Side-chain recognition between a nanobody and an anti-sigma factor antagonist

The target, an anti-sigma factor antagonist from Bacteroidota: MKVTITDHEDISVVEVSGDIDSKTAPEFEKNARLATDKSQKIAIDLTAVGFMSSAGLRVLLMVYRNIKGQNGKVVLVGVSEDIQDVMSTTGFINFFTIVDKLDEALVILKQD

The starting nanobody: EVQLVESGGGLVQAGGSLRLSCVASGIDANLDSIAWYRQPPGNERDWVATILTDNVKYADSVKGRFTVSRDNAKNTLYLQMNSLEPEDTATYYCWDLMGEIWGQGTLVTVSS

The predicted pose of the binder on its target:
């Protein structure tokens, strides 16, 4: 698993590639915390993520809590159908804005 | 391991009210990401409501009638059900998103 943070003006983009499981979720959390510490506008790009365990969903919960407490915005990008299905049947998906492409996320995050 | 136990179900007349409880116990038990589901007799489980941190989302069919609240000191999530209709008859379950754990269910019967 690999995590890259890139900045687009005041937006931080956290790009993840590979599986997010109990072994890799700590590195995902570390980088997500770095992004939420410096920006109130976060895109998490999961386009290259084929699998996410409950440990990964917990990191998304942490991001949601942190950003919500700052009155910020978080957008998820490229969430696979399998991951969306789990999120949908639990109502978890209703707490997140999910888009297919990073460009769409950047448009949403540039709005106040 | 997290365990969830529902209680508070029973027989109630249409227009009445019931409060269901979901008690979480075990290592790492918390109420930050719990969903309520219901299964009408002979049907599939339907999503009712989800709490994520301090934010609650409801299914359209229960919005305005059902309220989720939380008592962290007792590790208990409540589902207050008002203006009950016969269509609300179901076994009600709580579900922990993080642990993917179901409770055993509590039966609610609403008579006309």

The site was a largely helical surface of the target, where hydrophobic Leu61, Tyr64, Phe92 and Phe95 were joined by basic Arg58 and Arg65 and by a stretch from Thr89 to Gly91. The nanobody met it with all three complementarity-determining regions (CDRs) and with framework residues Tyr37 and Trp47. Residues are numbered sequentially along each chain, without an antibody scheme.

None of these nanobodies was made or assayed, and all structures and binding outcomes were computed. Each mutant was built on, and compared with, the best design up to that point, called the parent.

Mutant 1. With leucine 52 changed to glutamate in CDR2, the nanobody was predicted to perform worse than the parent. The leucine had rested against the target's Leu61, Tyr64, Phe92 and Phe95, whereas the mutant could not be placed reliably. A carboxylate is costly to strip of water, and this hydrophobic patch probably offered little in return.

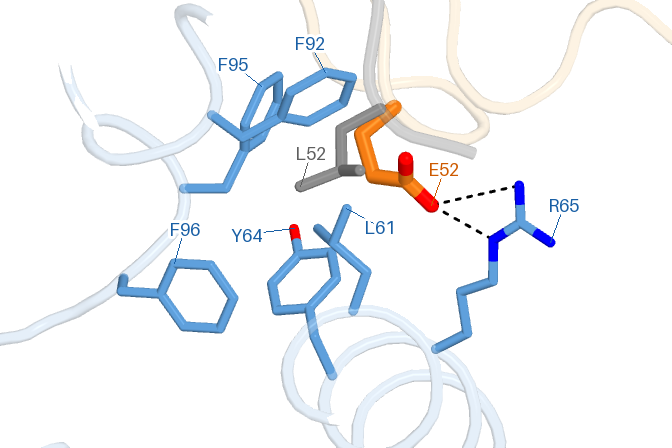
Leucine 52 to glutamate near target Leu61, Tyr64, Arg65, Phe92, Phe95 and Phe96, with the old side chain gray, the new one orange and target residues blue. These views use one predicted model apiece and draw its polar contacts as dashes; the description keeps to bonds found in a majority of the models.

Mutant 2. When methionine 98 in CDR3 was changed to tyrosine, predicted affinity was preserved. Methionine had lain against the target's Arg58, while tyrosine only grazed Arg58 and Arg65, and the nanobody's Tyr37 lost its packing on target Thr89. The ring seemed to be tolerated without finding a firm seat, and the parent was kept.

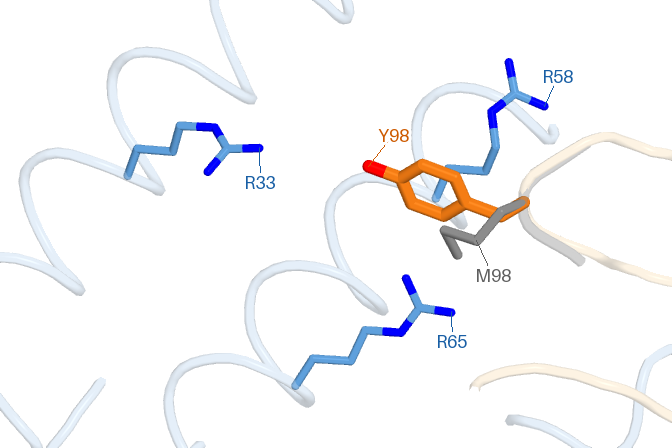
Methionine 98 to tyrosine near target Arg33, Arg58 and Arg65, with the old nanobody superimposed on the new pose.

Mutant 3. With serine 33 changed to threonine in CDR1, the nanobody plausibly bound about as well as the parent in the model. Serine had made no lasting contact, and the slightly larger threonine reached the target's Leu61. The nanobody's Trp95 meanwhile came away from target Thr90, perhaps offsetting the gain, and the mutation was not retained.

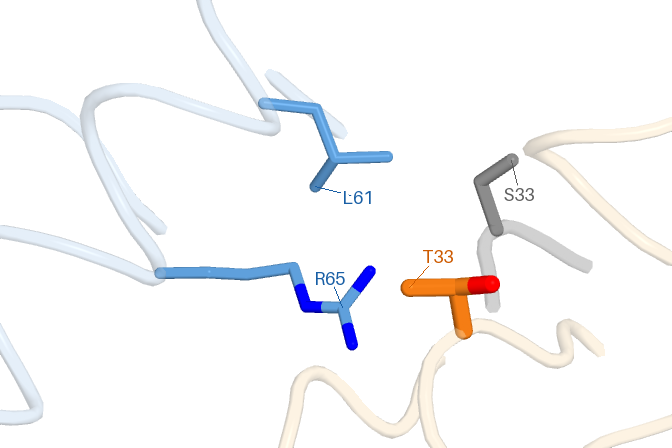
Serine 33 to threonine beside target Leu61 and Arg65.

Mutant 4. Relative to the parent, leucine 52 to aspartate together with leucine 97 to isoleucine was predicted to bind worse. Leu52 had covered the hydrophobic patch and Leu97, in CDR3, had touched the target's Phe92, but the mutant gave no dependable pose. The acid at 52 was the likelier cause, by analogy with glutamate, although the mutations were not separated.

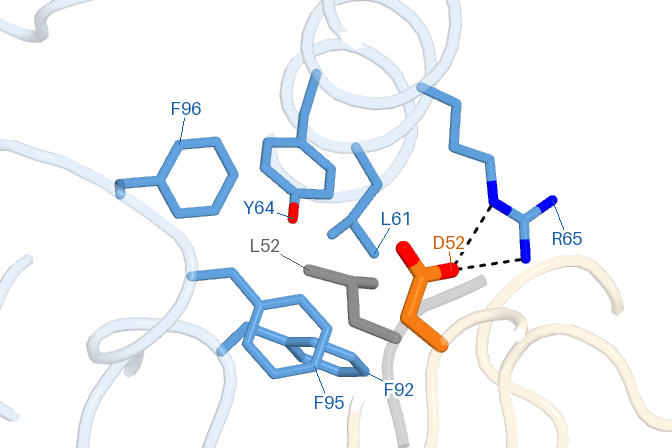
Leucine 52 to aspartate among target Leu61, Tyr64, Arg65, Phe92, Phe95 and Phe96.

Mutant 5. Changing serine 33 to asparagine left a nanobody expected to bind much like the parent. Asparagine, like threonine, reached the target's Leu61 where serine had not. That contact alone apparently counted for little, and serine stayed.

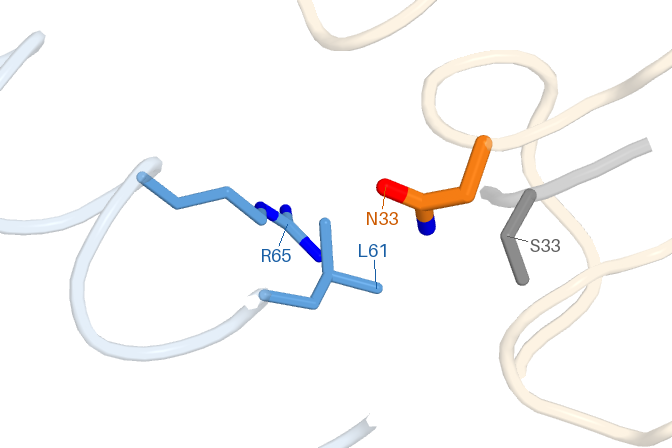
Serine 33 to asparagine beside target Leu61 and Arg65.

Mutant 6. The leucine 52 to isoleucine variant was predicted to outperform the parent. Isoleucine still met the target's Leu61, Tyr64, Phe92 and Phe95. Elsewhere, the nanobody's Ser33 reached target Leu61, and its Tyr37 stopped packing on target Thr89. These exchanges did not clearly explain the gain, though branching nearer the backbone may have fitted the patch better. This mutant became the parent.

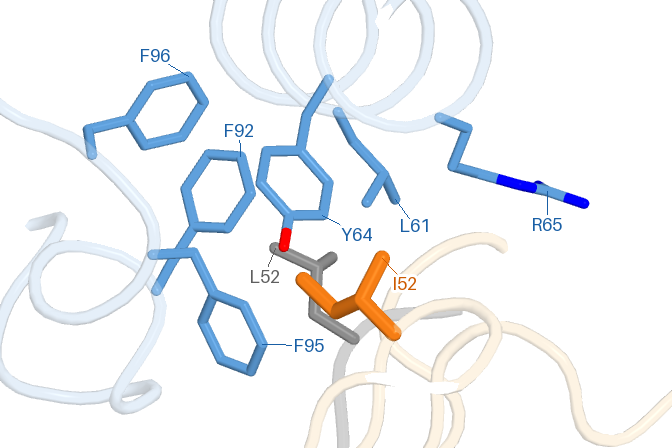
Leucine 52 to isoleucine among target Leu61, Tyr64, Arg65, Phe92, Phe95 and Phe96.

Mutant 7. When leucine 97 was changed to aspartate, predicted affinity fell steeply. In this parent the leucine had leaned on the target's Leu61, and with aspartate no trustworthy arrangement of the complex emerged. As at position 52, a short, charged side chain was probably ill suited to hydrophobic surroundings.

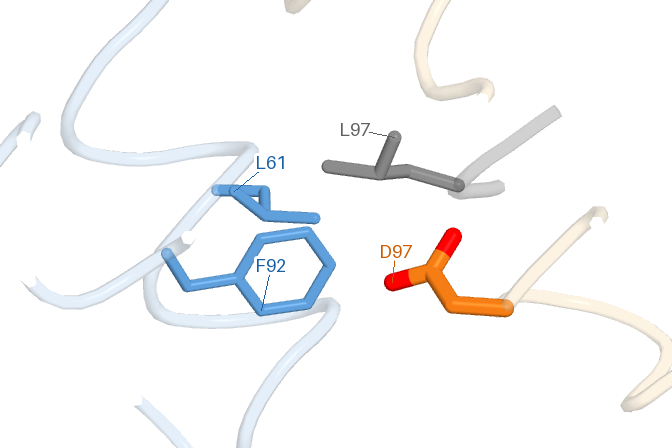
Leucine 97 to aspartate near target Leu61 and Phe92.

Mutant 8. With threonine 53 changed to aspartate in CDR2, the model suggested tighter binding. Threonine had simply packed against the target's Arg65. Aspartate kept that contact and added a salt bridge, although the nanobody's Ser33 slipped off target Leu61. Here the acid had an opposite charge to pair with, which probably accounted for the gain, and the mutation was carried forward.

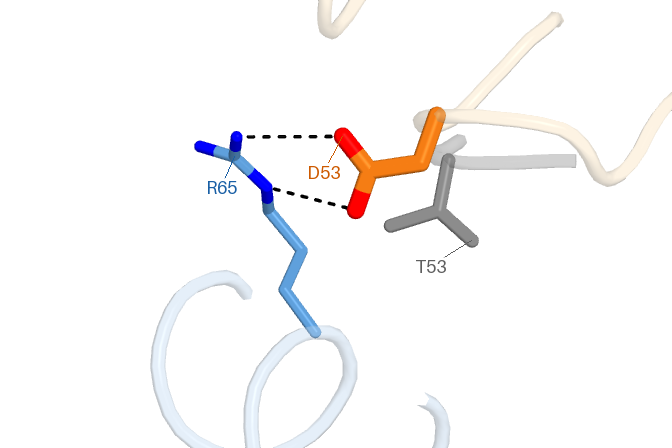
Threonine 53 to aspartate beside target Arg65.

Mutant 9. Relative to the new parent, methionine 98 to tyrosine was predicted to bind about the same. Both side chains lay on the target's Arg58 and Leu61, and tyrosine added a hydrogen bond to Arg65. The nanobody's Asn55, however, lost its packing on target Phe95. The changes may have balanced, and methionine remained.

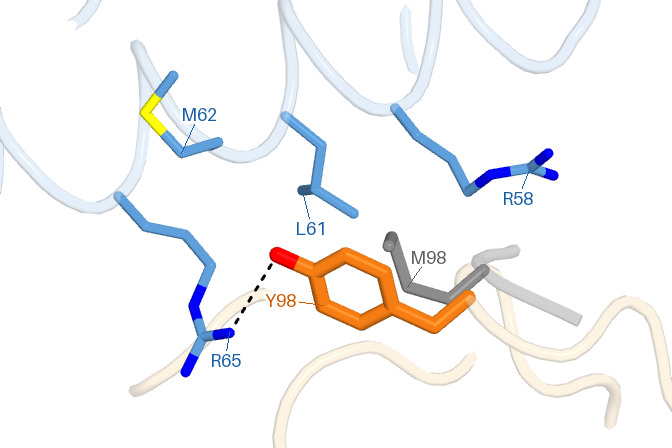
Methionine 98 to tyrosine near target Arg58, Leu61, Met62 and Arg65.

Mutant 10. Combining serine 33 to asparagine with isoleucine 52 to valine gave a weaker predicted binder. Asparagine settled on the target's Leu61 and Arg65, which serine had only brushed, and the nanobody's Leu97 gained contact with target Leu61. But valine no longer reached target Phe92, and the nanobody's Asp53 lost its packing on target Arg65. Since asparagine had been neutral in an earlier parent, the shorter valine was the more probable cause.

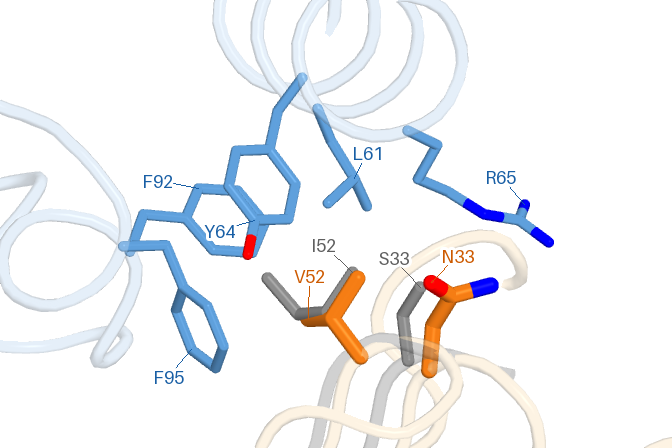
Isoleucine 52 to valine and serine 33 to asparagine near target Leu61, Tyr64, Arg65, Phe92 and Phe95.

Mutant 11. The aspartate 53 to glycine variant performed worse than the parent in the prediction. Removing the side chain abolished both the packing and the salt bridge with the target's Arg65. This supported the inference that the charge pair had been contributing.

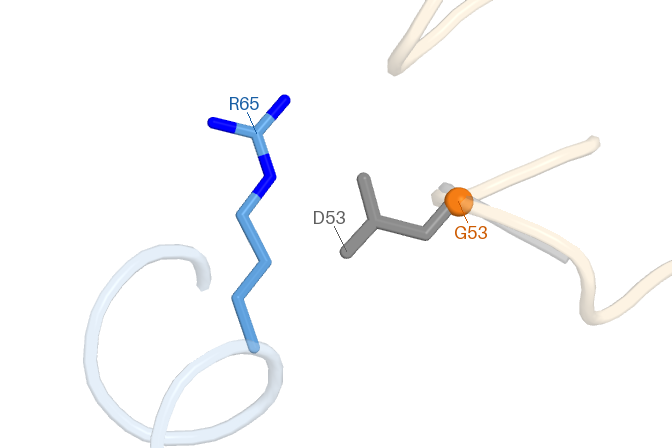
Aspartate 53 to glycine beside target Arg65.

Mutant 12. When serine 33 to threonine was paired with glycine 99 to arginine, predicted affinity climbed. Threonine packed on the target's Leu61 and Arg65, where serine had made only glancing contact. Arginine, in CDR3, made no steady contact with the target, any more than glycine had. The nanobody's Trp47 gained a hydrogen bond to the backbone of target Thr90, and its Leu97 met target Leu61. Threonine alone had been neutral in an earlier parent and arginine was not tried alone, so neither could be given the credit. Both were carried forward.

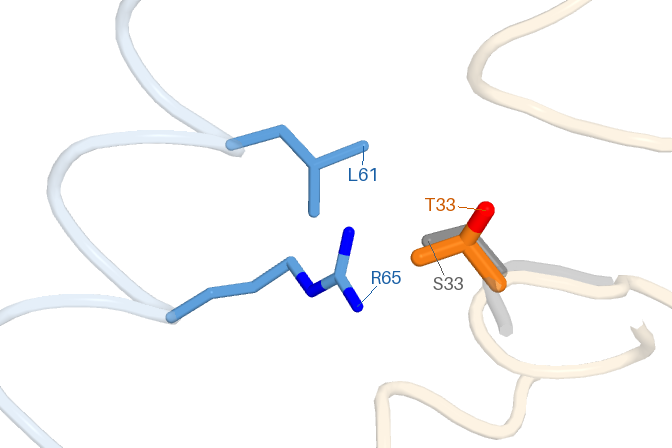
Serine 33 to threonine beside target Leu61 and Arg65.

Mutant 13. With methionine 98 changed to tyrosine in this parent, the modelled nanobody plausibly bound better. Methionine had touched only the target's Leu61, whereas tyrosine spanned Leu61 and Arg58. The same mutation had twice been neutral when methionine already reached Arg58, so it may have helped here by restoring that contact. Tyrosine was retained.

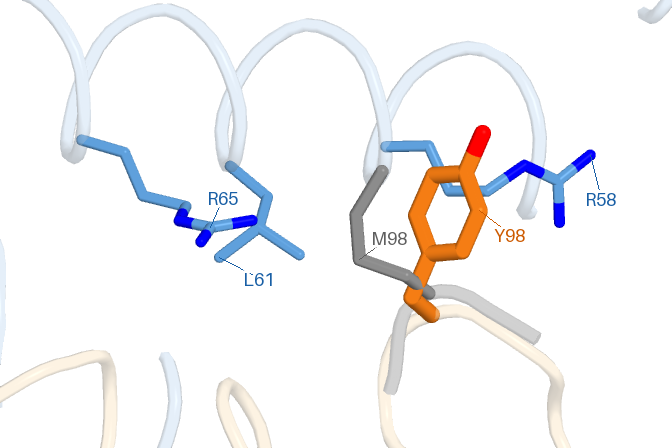
Methionine 98 to tyrosine near target Arg58, Leu61 and Arg65.

Mutant 14. Relative to the parent, glutamate 100 to aspartate in CDR3 was predicted to bind far worse. Glutamate had formed a hydrogen bond with the target's Ser54 and a salt bridge with Arg58. Aspartate held neither, and the nanobody's Trp47 lost its hydrogen bond to the backbone of target Thr90. The charge was unchanged, so a side chain shorter by one methylene probably just failed to reach.

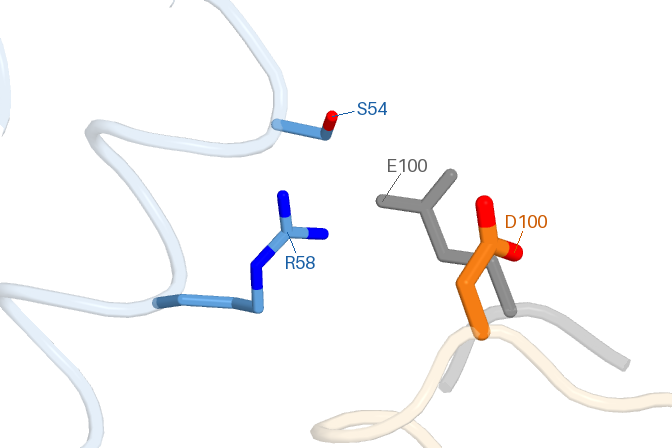
Glutamate 100 to aspartate near target Ser54 and Arg58.

Mutant 15. Changing aspartate 32 to arginine and tyrosine 98 to phenylalanine left predicted binding much like the parent's. In CDR1, a salt bridge to the target's Arg65 gave way to like charges in close proximity. Phenylalanine kept the contacts with target Arg58 and Leu61, added Leu57 and Phe92, and made a backbone hydrogen bond to Arg58. The nanobody's Thr33 came away from target Arg65, and its Trp47 from target Thr90. Wider packing may have offset poorer electrostatics, but neither mutation was isolated and neither was kept.

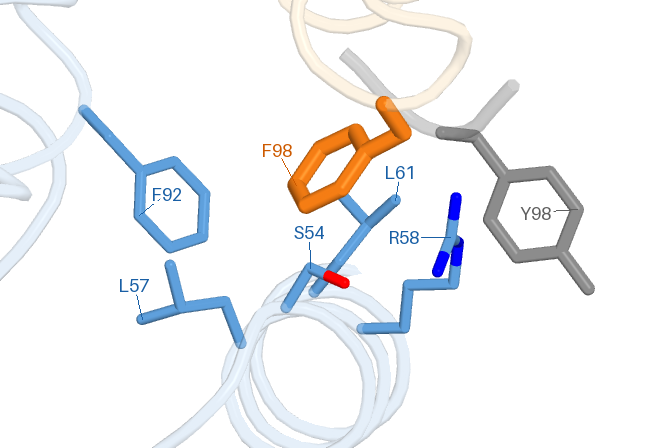
Tyrosine 98 to phenylalanine among target Ser54, Leu57, Arg58, Leu61 and Phe92.

Mutant 16. The valine 56 to glycine variant, in CDR2, was predicted to perform far worse than the parent. Valine had only skimmed the target's Phe95, and losing so faint a contact did not explain the drop. The nanobody's Asp32 gained packing on target Arg65, but its Thr33 left target Leu61 and Arg65, and its Tyr37 stopped packing on target Thr89. Flexible glycine may have loosened the structure that presented the contact residues.

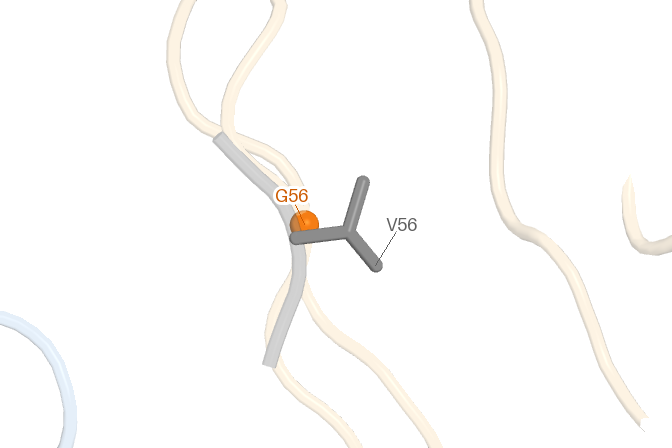
Valine 56 to glycine, with no target residue near enough to be drawn.

Mutant 17. When tyrosine 98 was changed to glutamate, predicted affinity was preserved. Glutamate gave up the packing on the target's Arg58, stayed against Leu61 and formed a salt bridge with Arg65. A charge pair apparently could stand in for the ring at this position, and the parent was kept.

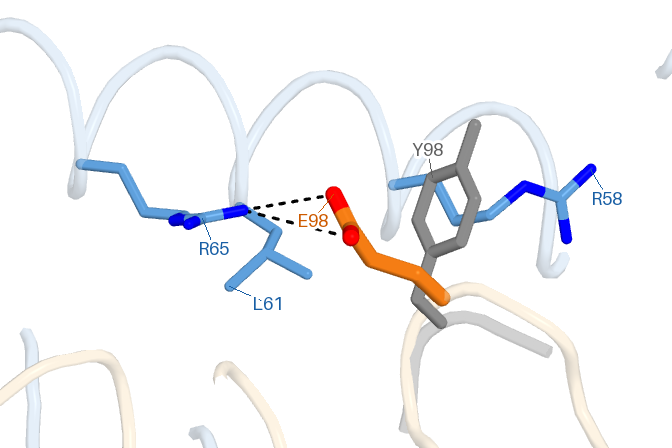
Tyrosine 98 to glutamate near target Arg58, Leu61 and Arg65.

The best design was mutant 13, which carried serine 33 to threonine, leucine 52 to isoleucine, threonine 53 to aspartate, methionine 98 to tyrosine and glycine 99 to arginine. It was predicted to bind far better than the starting nanobody, with moderate confidence in the modelled interface.

Its sequence: EVQLVESGGGLVQAGGSLRLSCVASGIDANLDTIAWYRQPPGNERDWVATIIDDNVKYADSVKGRFTVSRDNAKNTLYLQMNSLEPEDTATYYCWDLYREIWGQGTLVTVSS

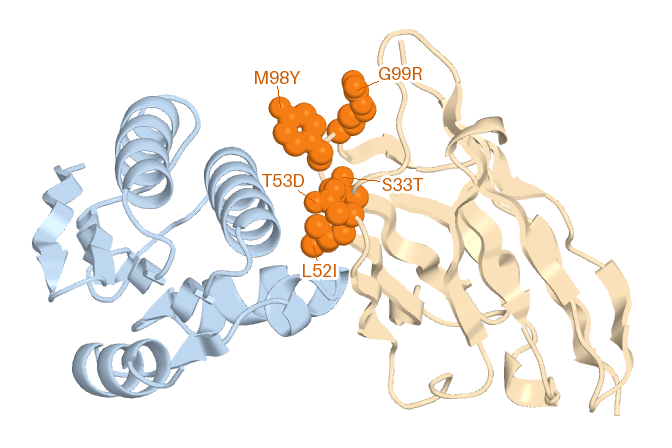
The whole final complex, with the target pale blue, the nanobody pale orange and the side chains that differ from the start as orange spheres.

The predictions favored a hydrophobic center flanked by acids that could reach the target's arginines. On the patch formed by target Leu61, Tyr64, Phe92 and Phe95, nanobody position 52 did best with isoleucine, ahead of leucine and probably of valine. Aspartate was favored at 53, pairing with target Arg65, and glutamate at 100, long enough to meet target Ser54 and Arg58. Position 98 was more permissive, accepting tyrosine against target Arg58 and Leu61 or glutamate paired with target Arg65, while threonine 33 and arginine 99 were favored only as a pair. The nanobody's Tyr37, Trp47 and Thr50 hydrogen-bonded to the target backbone at Thr89 and Thr90, but were never varied.

The changes to avoid, according to the predictions, were acids in place of the hydrophobic residues at 52 and 97, a shortened acid at 100, and glycine at 53 or at 56, where valine mattered despite scarcely meeting the target.